# Editing an antibody against a bacterial DUF2442 protein

A phenylalanine sits on a helix beside a proline and a valine, making a small greasy patch in a site otherwise rich in charge. That site belongs to our target, a bacterial DUF2442 domain-containing protein, and the binder is an antibody Fv.

Target sequence: MNKLLSCEFNIDTGNVECRFADGTMISIDCDVVEDTIDGTLPFVRVRTELDWLIYNAPREYVQLVLNGGLNAYLKNSR

Starting design: VH: QVQLVQSGAEVKKPGASVKVSCKASGYTSTRPIMHWVRQAPGQGLEWMGEILLKKDATNYNEKFNTRVTMTRDTSTSTVYMELSSLRSEDTAVYYCVLRESIKGYWLIDYWGQGTTVTVSS VL: DIQLTQSPSFLSASVGDRVTITCSASTSSIYYEWYQQKPGKAPKLLIYTTSRLQSGVPSRFSGSGSGTEFTLTISSLQPEDFATYYCHQVYDYPFTFGQGTKLEIK

The predicted pose of the binder on its target:
């Protein structure tokens, strides 16, 4: 089972860095992720939501990114 | 320390154009957004549009979409707002506003000192 | 376009008073902000995301709200708080401001 062991934002790289039980590591470039967001959403709104997830709930951020649910999450944000 | 320095005051005739510059320095974000906001004498604030400096993407208030153009010069760290077909109701103070997210912290904005544009016959 | 209506448009109060300014929005959201503008100066961001205090803003300022109504509160008015206050939304384009509330200190 490939369980997520840790998930942290690295302010120096701008990446969310994840480590898995099998020794696998991934690095998610938060700028690249922002570039994939639906262009009809206001950038200030997108940045506010994404920065909150990255800083306060990085595991949720990673799940939304990997499962392709981030745009739906942002559209339902109130 | 972030600084936004705008070009000086302008006096224009109706039908002319004005190009206001905003030189930005000291910001650390790789993804800054520059907004433009204007304020007519004795009036409230009005959002004109924005330019995403990383992508050169623009979003304009439809009120101004055919008359406003926002551009940048990366070599001088300067953003320009051009307003064409000027009318007397375009008389206002024009502000550039840099909004940035400091990664993992908070949303911050910085305002230029304002540029007065007067449109009169 | 999202319409923002502030109440009151004008307010006169004494040092030490608790002051509340209300913004009514045509759309429910948390992407509302409060700005302070003193004469001859650019606006200054006080509150973002309805209730989050900007760095360097005194703790006597607070924001709150739910649904389409949100408020700026100054818990103990100080002489330097004489200004015009604007609510602002960044939820949908075009971004809009309220008409402003001018606060005068007696």
């Amino acid at each position: 089972m490939n369980k997520l062991l840790s998930c942290e934002f690295n302010i120096d790289t701008g990446n969310v860095e994840c480590r898995f039980a099998d020794g696998t590591m991934i690095s998610i470039d938060c700028d690249v992720v922002e570039d994939t967001i639906d262009g009809t959403l206001p950038f200030v709104r997108v940045r506010t939501e994404l920065d909150w997830l990255i800083y306060n709930a990085p595991r949720e951020y990673v799940q939304l990114v990997l499962n392709g649910g981030l745009n739906a999450y942002l559209k339902n944000s109130r | 320390q972030v600084q936004l320095v705008q070009s000086g005051a302008e006096v224009k005739k109706p039908g002319a154009s004005v190009k206001v510059s905003c030189k930005a320095s000291g910001y650390t974000s790789t993804r800054p957004i520059m907004h433009w906001v204007r304020q007519a004498p004795g009036q409230g604030l009005e959002w004109m549009g924005e330019i995403l400096l990383k992508k050169d993407a623009t979003n304009y208030n439809e009120k101004f979409n055919t008359r406003v153009t926002m551009t940048r010069d990366t070599s001088t760290s300067t953003v320009y707002m051009e307003l064409s077909s000027l009318r007397s109701e375009d008389t206002a103070v024009y502000y550039c506003v840099l909004r940035e997210s400091i990664k993992g912290y908070w949303l911050i904005d910085y305002w230029g000192q304002g540029t007065t544009v007067t449109v009169s016959s | 376009d999202i319409q923002l209506t502030q109440s009151p448009s004008f307010l006169s109060a004494s040092v030490g008073d608790r002051v509340t300014i209300t913004c009514s929005a045509s759309t429910s959201s948390i992407y509302y902000e409060w700005y302070q503008q003193k004469p001859g100066k650019a606006p200054k961001l006080l509150i973002y995301t309805t209730s989050r205090l900007q760095s360097g803003v005194p703790s006597r300022f607070s924001g709150s709200g739910s649904g389409t109504e949100f408020t700026l509160t100054i818990s103990s008015l100080q002489p330097e708080d004489f200004a015009t206050y604007y609510c602002h939304q960044v939820y949908d384009y075009p971004f809009t401001f309220g008409q402003g509330t001018k606060l005068e200190i007696k």

Antibody residues are marked HC (heavy chain) or LC (light chain), and unmarked residues belong to the target. Numbering runs sequentially along each chain. All structures and binding effects here are computed and would need experimental confirmation. Each design edits the current lead, meaning the best design so far.

## Design 1: HC p.Ile33Leu + HC p.Lys103Asn

HC Ile33, in CDR-H1, rests against Phe43, Val44 and Arg47, while HC Lys103, in CDR-H3, only grazes Phe9, Ile11 and Asp31. The edited binder is predicted to match the starting design, which remains the current lead. The leucine loses Arg47 and the asparagine finds Tyr55, possibly an even trade.

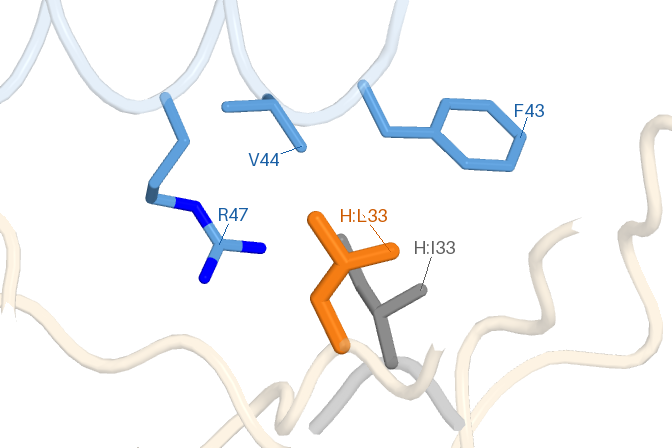
HC p.Ile33Leu beside Phe43, Val44 and Arg47, with the old side chain gray, the new one orange and target residues blue. Dashes in these pictures mark polar contacts in a single prediction; the text goes by what most predictions agree on, which may be fewer bonds.

## Design 2: HC p.Lys103Arg + LC p.Tyr31Phe

The loosely engaged HC Lys103 changes alongside LC Tyr31, a CDR-L1 residue that contacts Arg45 and Thr48 and hydrogen-bonds to Glu49. Predicted affinity increases, and both edits enter the current lead.

The arginine forms salt bridges with Asp31, Glu34 and Asp51 and lies against Phe9 and Arg47. Its broad guanidinium group can engage several carboxylates, which plausibly outweighs repulsion from Arg47. The phenylalanine gives up the hydrogen bond but adds Arg78, so either edit may contribute.

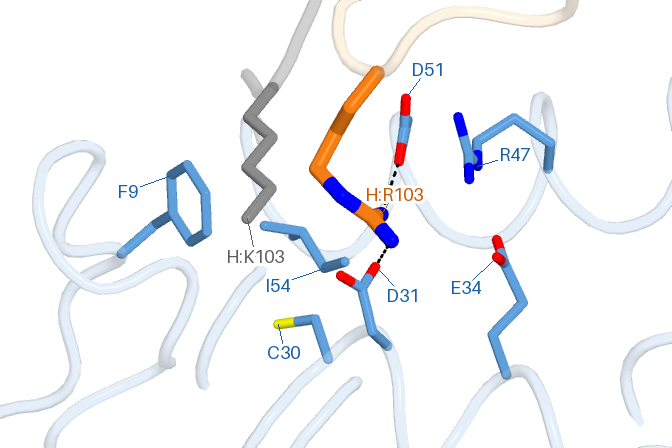
HC p.Lys103Arg among Phe9, Asp31, Glu34, Arg47 and Asp51.

## Design 3: HC p.Arg103Asp + LC p.Phe31Gln

HC Arg103 bridges the acidic cluster, and LC Phe31 covers Arg45, Thr48, Glu49 and Arg78. This variant is expected to bind far less avidly than the current lead. No reliable pose emerges, though an aspartate would presumably be repelled by the cluster.

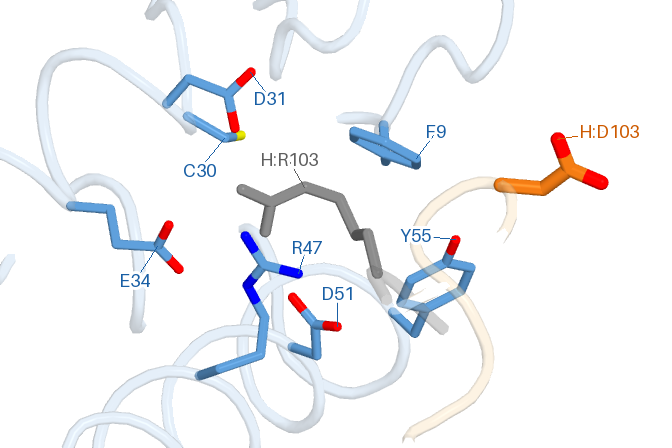
HC p.Arg103Asp laid onto the earlier pose, near Asp31, Glu34 and Asp51.

## Design 4: LC p.Phe31Tyr + LC p.Tyr91Asp

LC Phe31 and CDR-L3's LC Tyr91 both lean on Arg45 and Arg78, and the tyrosine also hydrogen-bonds to the Ser77 backbone. Modelled binding deteriorates versus the current lead. The Glu49 hydrogen bond returns and the aspartate pairs with both arginines, but packing shrinks at both positions. These salt bridges may not repay the lost ring contacts.

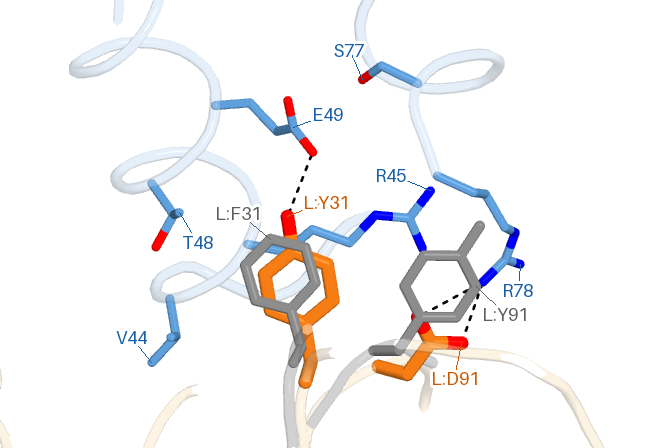
LC p.Phe31Tyr + LC p.Tyr91Asp with Arg45, Glu49, Ser77 and Arg78.

## Design 5: HC p.Ile33Phe + HC p.Ser101Thr + HC p.Leu107Phe

HC Ile33 touches Phe43; in CDR-H3, HC Ser101 meets Phe43 and Arg47, and HC Leu107 brushes Val44. This binder is predicted to underperform the current lead. Both new rings reach Val44, but the threonine keeps only a hydrogen bond to Arg47, and HC Tyr105 loses its bond to Asn56. The combined bulk may shift the loop.

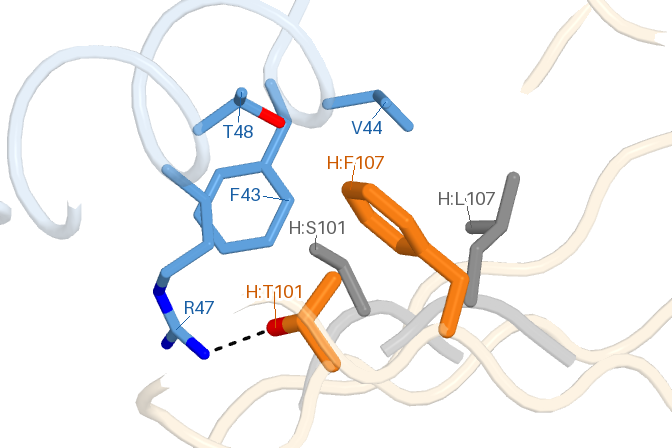
HC p.Ser101Thr + HC p.Leu107Phe near Phe43, Val44 and Arg47.

## Design 6: HC p.Ile33Thr + HC p.Arg103Glu + LC p.Phe31Trp

HC Ile33 contacts Phe43, HC Arg103 the acidic cluster, and LC Phe31 the surface around Thr48. Computed affinity falls sharply. The threonine and tryptophan largely retain their partners, whereas the glutamate lies against Tyr55, holding Asp51 only through its own backbone. The lost salt bridges are the likeliest cause.

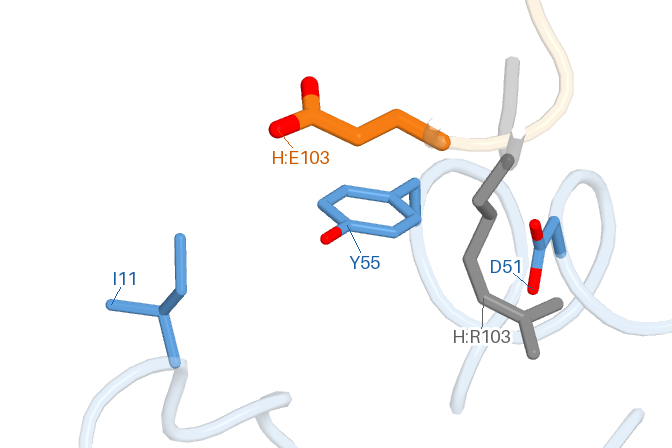
HC p.Arg103Glu with Ile11, Asp51 and Tyr55, the old binder laid onto the new pose.

## Design 7: HC p.Arg103Asn + HC p.Gly104Ser + LC p.Ser28Asp

HC Arg103 and the HC Gly104 backbone both hold Asp51, while LC Ser28 skims Arg78. The variant is expected to bind less avidly than the current lead. The asparagine finds no lasting partner, the serine rests on Asp51, and the aspartate hardly engages Arg78. Even without a charge reversal, leaving the cluster appears costly.

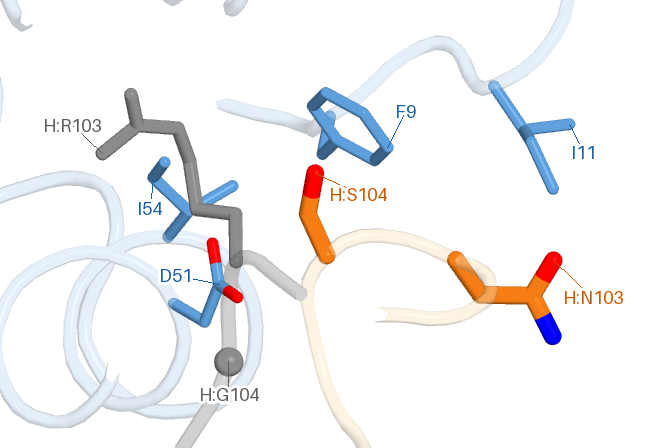
HC p.Arg103Asn + HC p.Gly104Ser near Phe9 and Asp51, the old binder laid onto the new pose.

## Design 8: HC p.Tyr105Gly + LC p.Phe31Leu

HC Tyr105, in CDR-H3, contacts Trp52 and hydrogen-bonds to Asn56 and the Asp51 backbone. LC Phe31 spans Arg45, Thr48, Glu49 and Arg78. Predicted binding improves over the current lead, and both edits carry forward.

The glycine scarcely meets Asp51, and the leucine settles against Val44, Arg45 and Thr48. Contacts alone do not explain the gain. Glycine might relax the loop, or leucine might fit the helix better.

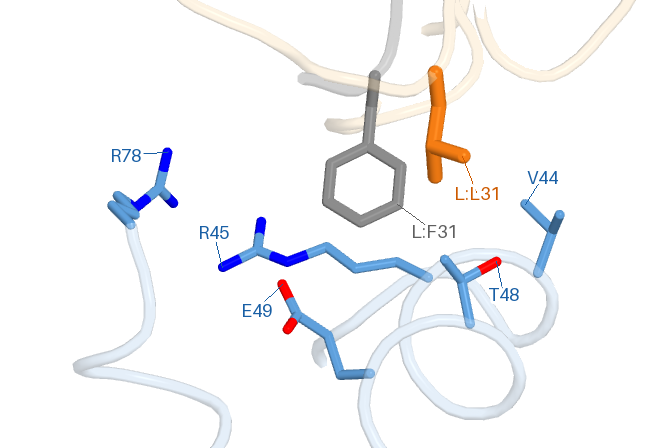
LC p.Phe31Leu with Val44, Arg45, Thr48, Glu49 and Arg78.

## Design 9: HC p.Arg103Ser + HC p.Gly104Ala

HC Arg103 still bridges the cluster, with HC Gly104 bonding to Asp51. The edited binder is predicted to underperform the current lead by a wide margin. It cannot be placed reliably on the target, but serine has neither arginine's reach nor its charge, which probably matters.

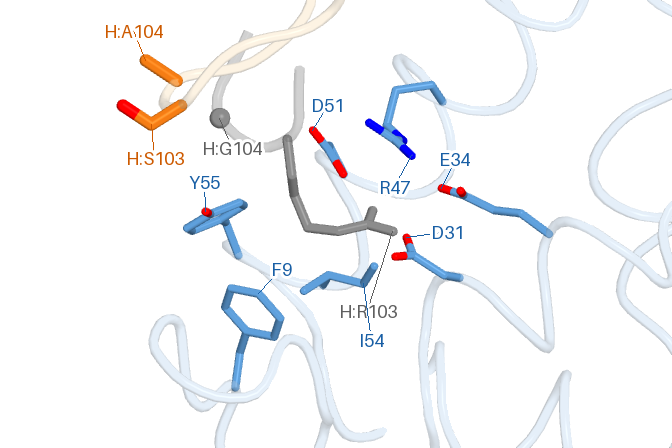
HC p.Arg103Ser + HC p.Gly104Ala laid onto the earlier pose, near Asp31, Glu34 and Asp51.

## Design 10: HC p.Ser101Leu + HC p.Ile102Phe + HC p.Leu107Tyr

HC Ser101 touches Arg47 and bonds to it through the backbone, HC Ile102 grazes Arg47 and Asp51, and HC Leu107 has no stable contact. Predicted affinity increases, so all three edits join the current lead.

HC Leu101 now covers Phe43 and Val44, HC Tyr107 reaches Val44, and HC Phe102 stays peripheral. The HC Gly105 backbone also gains a bond to Asp51. Burying the greasy patch is a plausible explanation, though no edit is isolated.

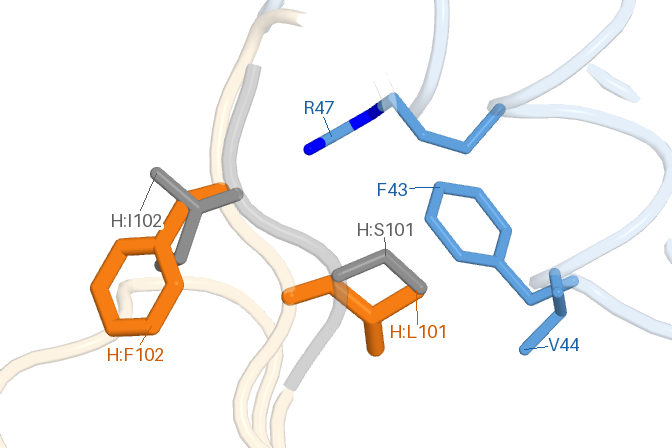
HC p.Ser101Leu + HC p.Ile102Phe beside Phe43, Val44 and Arg47.

## Design 11: HC p.Leu52Ile + LC p.Tyr93Phe

HC Leu52, in CDR-H2, lightly touches Phe43, and LC Tyr93, in CDR-L3, sits on Pro42. This variant is expected to bind much less avidly than the current lead. The isoleucine still brushes Phe43, and the phenylalanine keeps Pro42 while adding Leu41, so the contacts leave the drop unexplained.

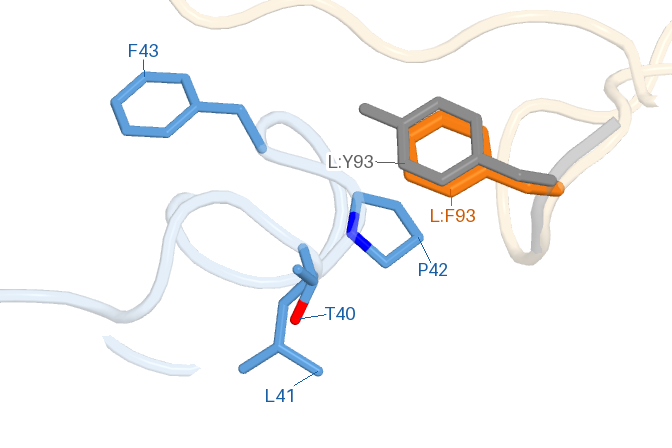
LC p.Tyr93Phe beside Leu41 and Pro42.

## Design 12: HC p.Arg103Val + HC p.Gly104Leu + LC p.Leu31Arg

The two HC residues engage the acidic cluster, and LC Leu31 rests on Arg45 and Thr48. Modelled binding deteriorates steeply versus the current lead. The valine touches only Ile11, HC Leu104 keeps the backbone bond, and LC Arg31 pairs with Glu49. A salt bridge there apparently cannot replace those of HC Arg103.

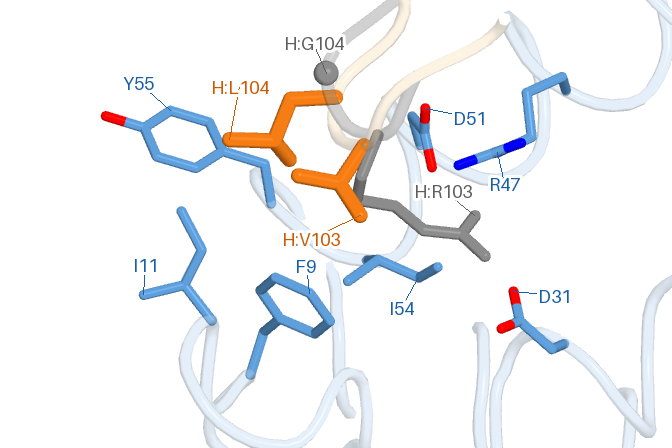
HC p.Arg103Val + HC p.Gly104Leu with Ile11, Asp31 and Asp51.

## Design 13: HC p.Leu101Met + HC p.Phe102Glu

HC Leu101 covers Phe43 and Val44, while HC Phe102 skims Arg47 and Asp51. This binder is predicted to fall far short of the current lead. The pose changes, with methionine against Asp51 and Tyr55 and glutamate grazing Ile11 and Tyr55. Both losing the leucine's fit and adding negative charge near Asp51 could be responsible.

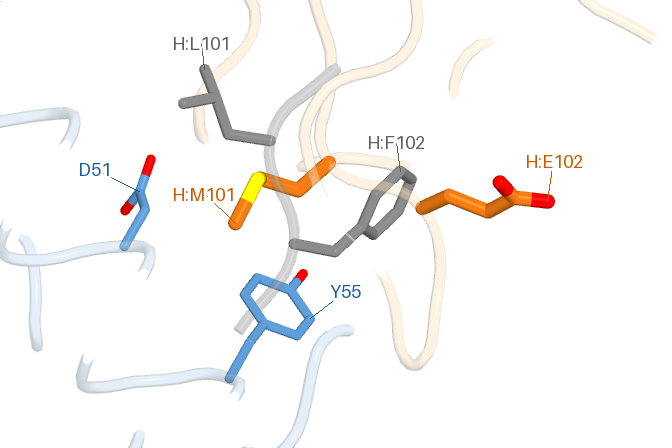
HC p.Leu101Met + HC p.Phe102Glu with Asp51 and Tyr55, the old binder laid onto the new pose.

## Design 14: HC p.Pro32Leu + LC p.Tyr93Phe

HC Pro32, in CDR-H1, makes no consistent contact, and LC Tyr93 sits on Pro42. Computed affinity is maintained, and the current lead stays. The leucine remains unengaged, and the phenylalanine again adds Leu41. Its tolerance here casts suspicion on HC p.Leu52Ile in Design 11.

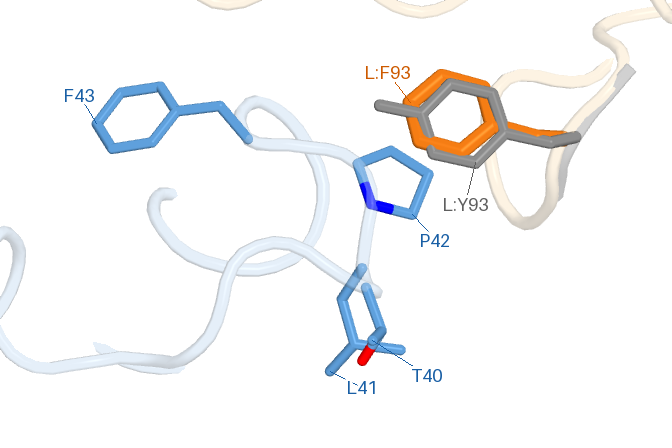
LC p.Tyr93Phe with Thr40, Leu41, Pro42 and Phe43.

## Design 15: HC p.Leu101Asn + LC p.Leu31Pro

HC Leu101 lies against Phe43 and Val44, and LC Leu31 against Arg45 and Thr48. The variant is expected to bind less avidly than the current lead. The asparagine retains only Phe43 and the proline disengages, so reduced packing along the helix probably explains the loss.

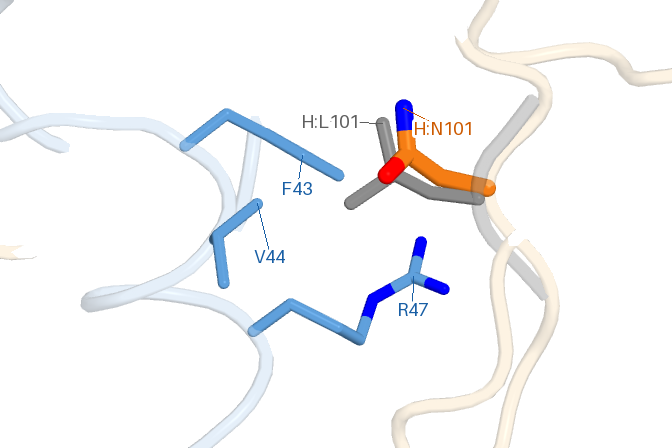
HC p.Leu101Asn near Phe43, Val44 and Arg47.

## Design 16: HC p.Gly104Leu + LC p.Val90Met + LC p.Tyr93Ile

HC Gly104 bonds to Asp51; in CDR-L3, LC Val90 brushes Pro42 and Val44, and LC Tyr93 covers Pro42. Predicted binding deteriorates greatly versus the current lead. Yet the leucine keeps the bond and adds Tyr55, the methionine meets Val44, and the isoleucine retains Pro42. These contacts offer no explanation; loop strain or the missing ring might.

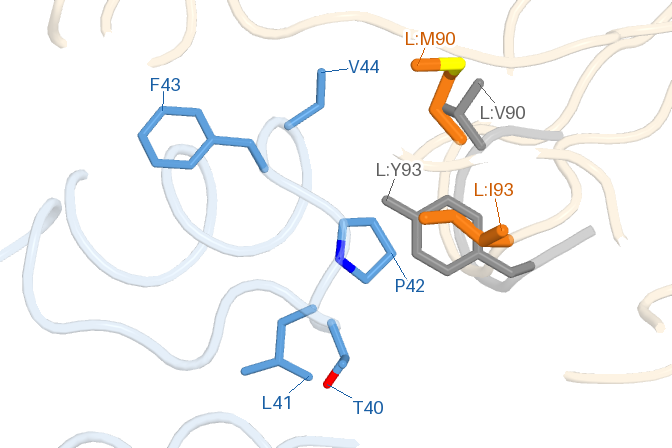
LC p.Val90Met + LC p.Tyr93Ile around Pro42 and Val44.

## Design 17: HC p.Arg31Gln + HC p.Ile33Leu

HC Arg31, in CDR-H1, forms salt bridges with Glu34 and Asp35, bonds to the Asp31 backbone and touches Phe43, which HC Ile33 grazes. The edited binder is predicted to match the current lead and is not adopted. The glutamine keeps only Phe43, and the leucine skims Val44. These bridges may be dispensable, or offset as HC Leu52 closes on Phe43 and LC Asp92 pairs with Arg45.

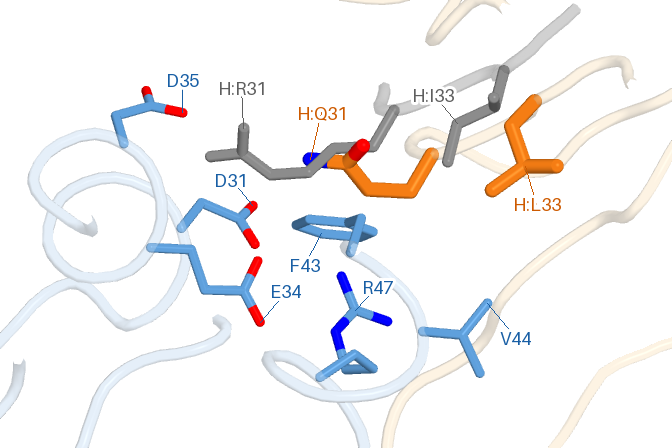
HC p.Arg31Gln + HC p.Ile33Leu with Glu34, Asp35, Phe43 and Val44.

## Design 18: HC p.Arg31Phe + HC p.Asn59Gly + LC p.Tyr91Ile

HC Arg31 pairs with Glu34 and Asp35, CDR-H2's HC Asn59 brushes Gly39, and LC Tyr91 leans on Arg45. Predicted affinity drops steeply. The phenylalanine touches only Phe43, the glycine has no partner, and the isoleucine keeps just a backbone bond to Arg45. HC Arg103 also loses its Asp51 bridge and HC Leu101 loses Val44, suggesting a disturbance across the interface.

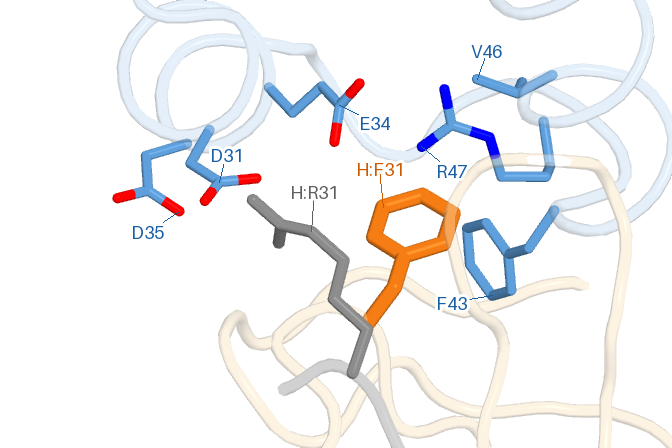
HC p.Arg31Phe near Asp31, Glu34, Asp35 and Phe43.

## The final design

Design 10 is the best overall, predicted to bind far better than the start, with moderate confidence in its modelled interface. It carries HC p.Ser101Leu + HC p.Ile102Phe + HC p.Lys103Arg + HC p.Tyr105Gly + HC p.Leu107Tyr + LC p.Tyr31Leu.

Final sequence: VH: QVQLVQSGAEVKKPGASVKVSCKASGYTSTRPIMHWVRQAPGQGLEWMGEILLKKDATNYNEKFNTRVTMTRDTSTSTVYMELSSLRSEDTAVYYCVLRELFRGGWYIDYWGQGTTVTVSS VL: DIQLTQSPSFLSASVGDRVTITCSASTSSILYEWYQQKPGKAPKLLIYTTSRLQSGVPSRFSGSGSGTEFTLTISSLQPEDFATYYCHQVYDYPFTFGQGTKLEIK

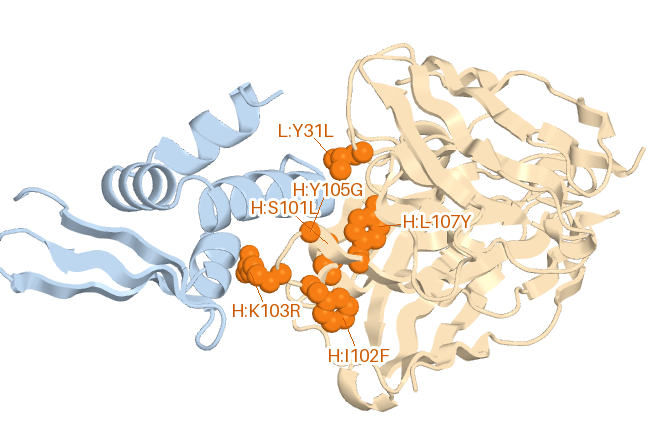
The final complex, with the target pale blue, the binder pale orange and side chains that differ from the start as orange spheres.

## What this target wants

The predictions favor arginine at HC 103, reaching Asp31, Glu34 and Asp51, followed by glycines at HC 104 and HC 105 whose backbones bond to Asp51. They also favor nonpolar cover for the neighboring surface: leucine at HC 101 and tyrosine at HC 107 over the Phe43 and Val44 patch, leucine at LC 31 by Thr48, and aromatic rings at LC 91 against Arg45 and at LC 93 against Pro42.

They argue against replacing HC Arg103, adding acids near the acidic cluster, enlarging HC Gly104 or trading packing for salt bridges at the edge. Even HC p.Leu52Ile looks risky, whereas HC 31 and HC 33 tolerate glutamine and leucine together. Because every design combines edits, each preference remains an inference.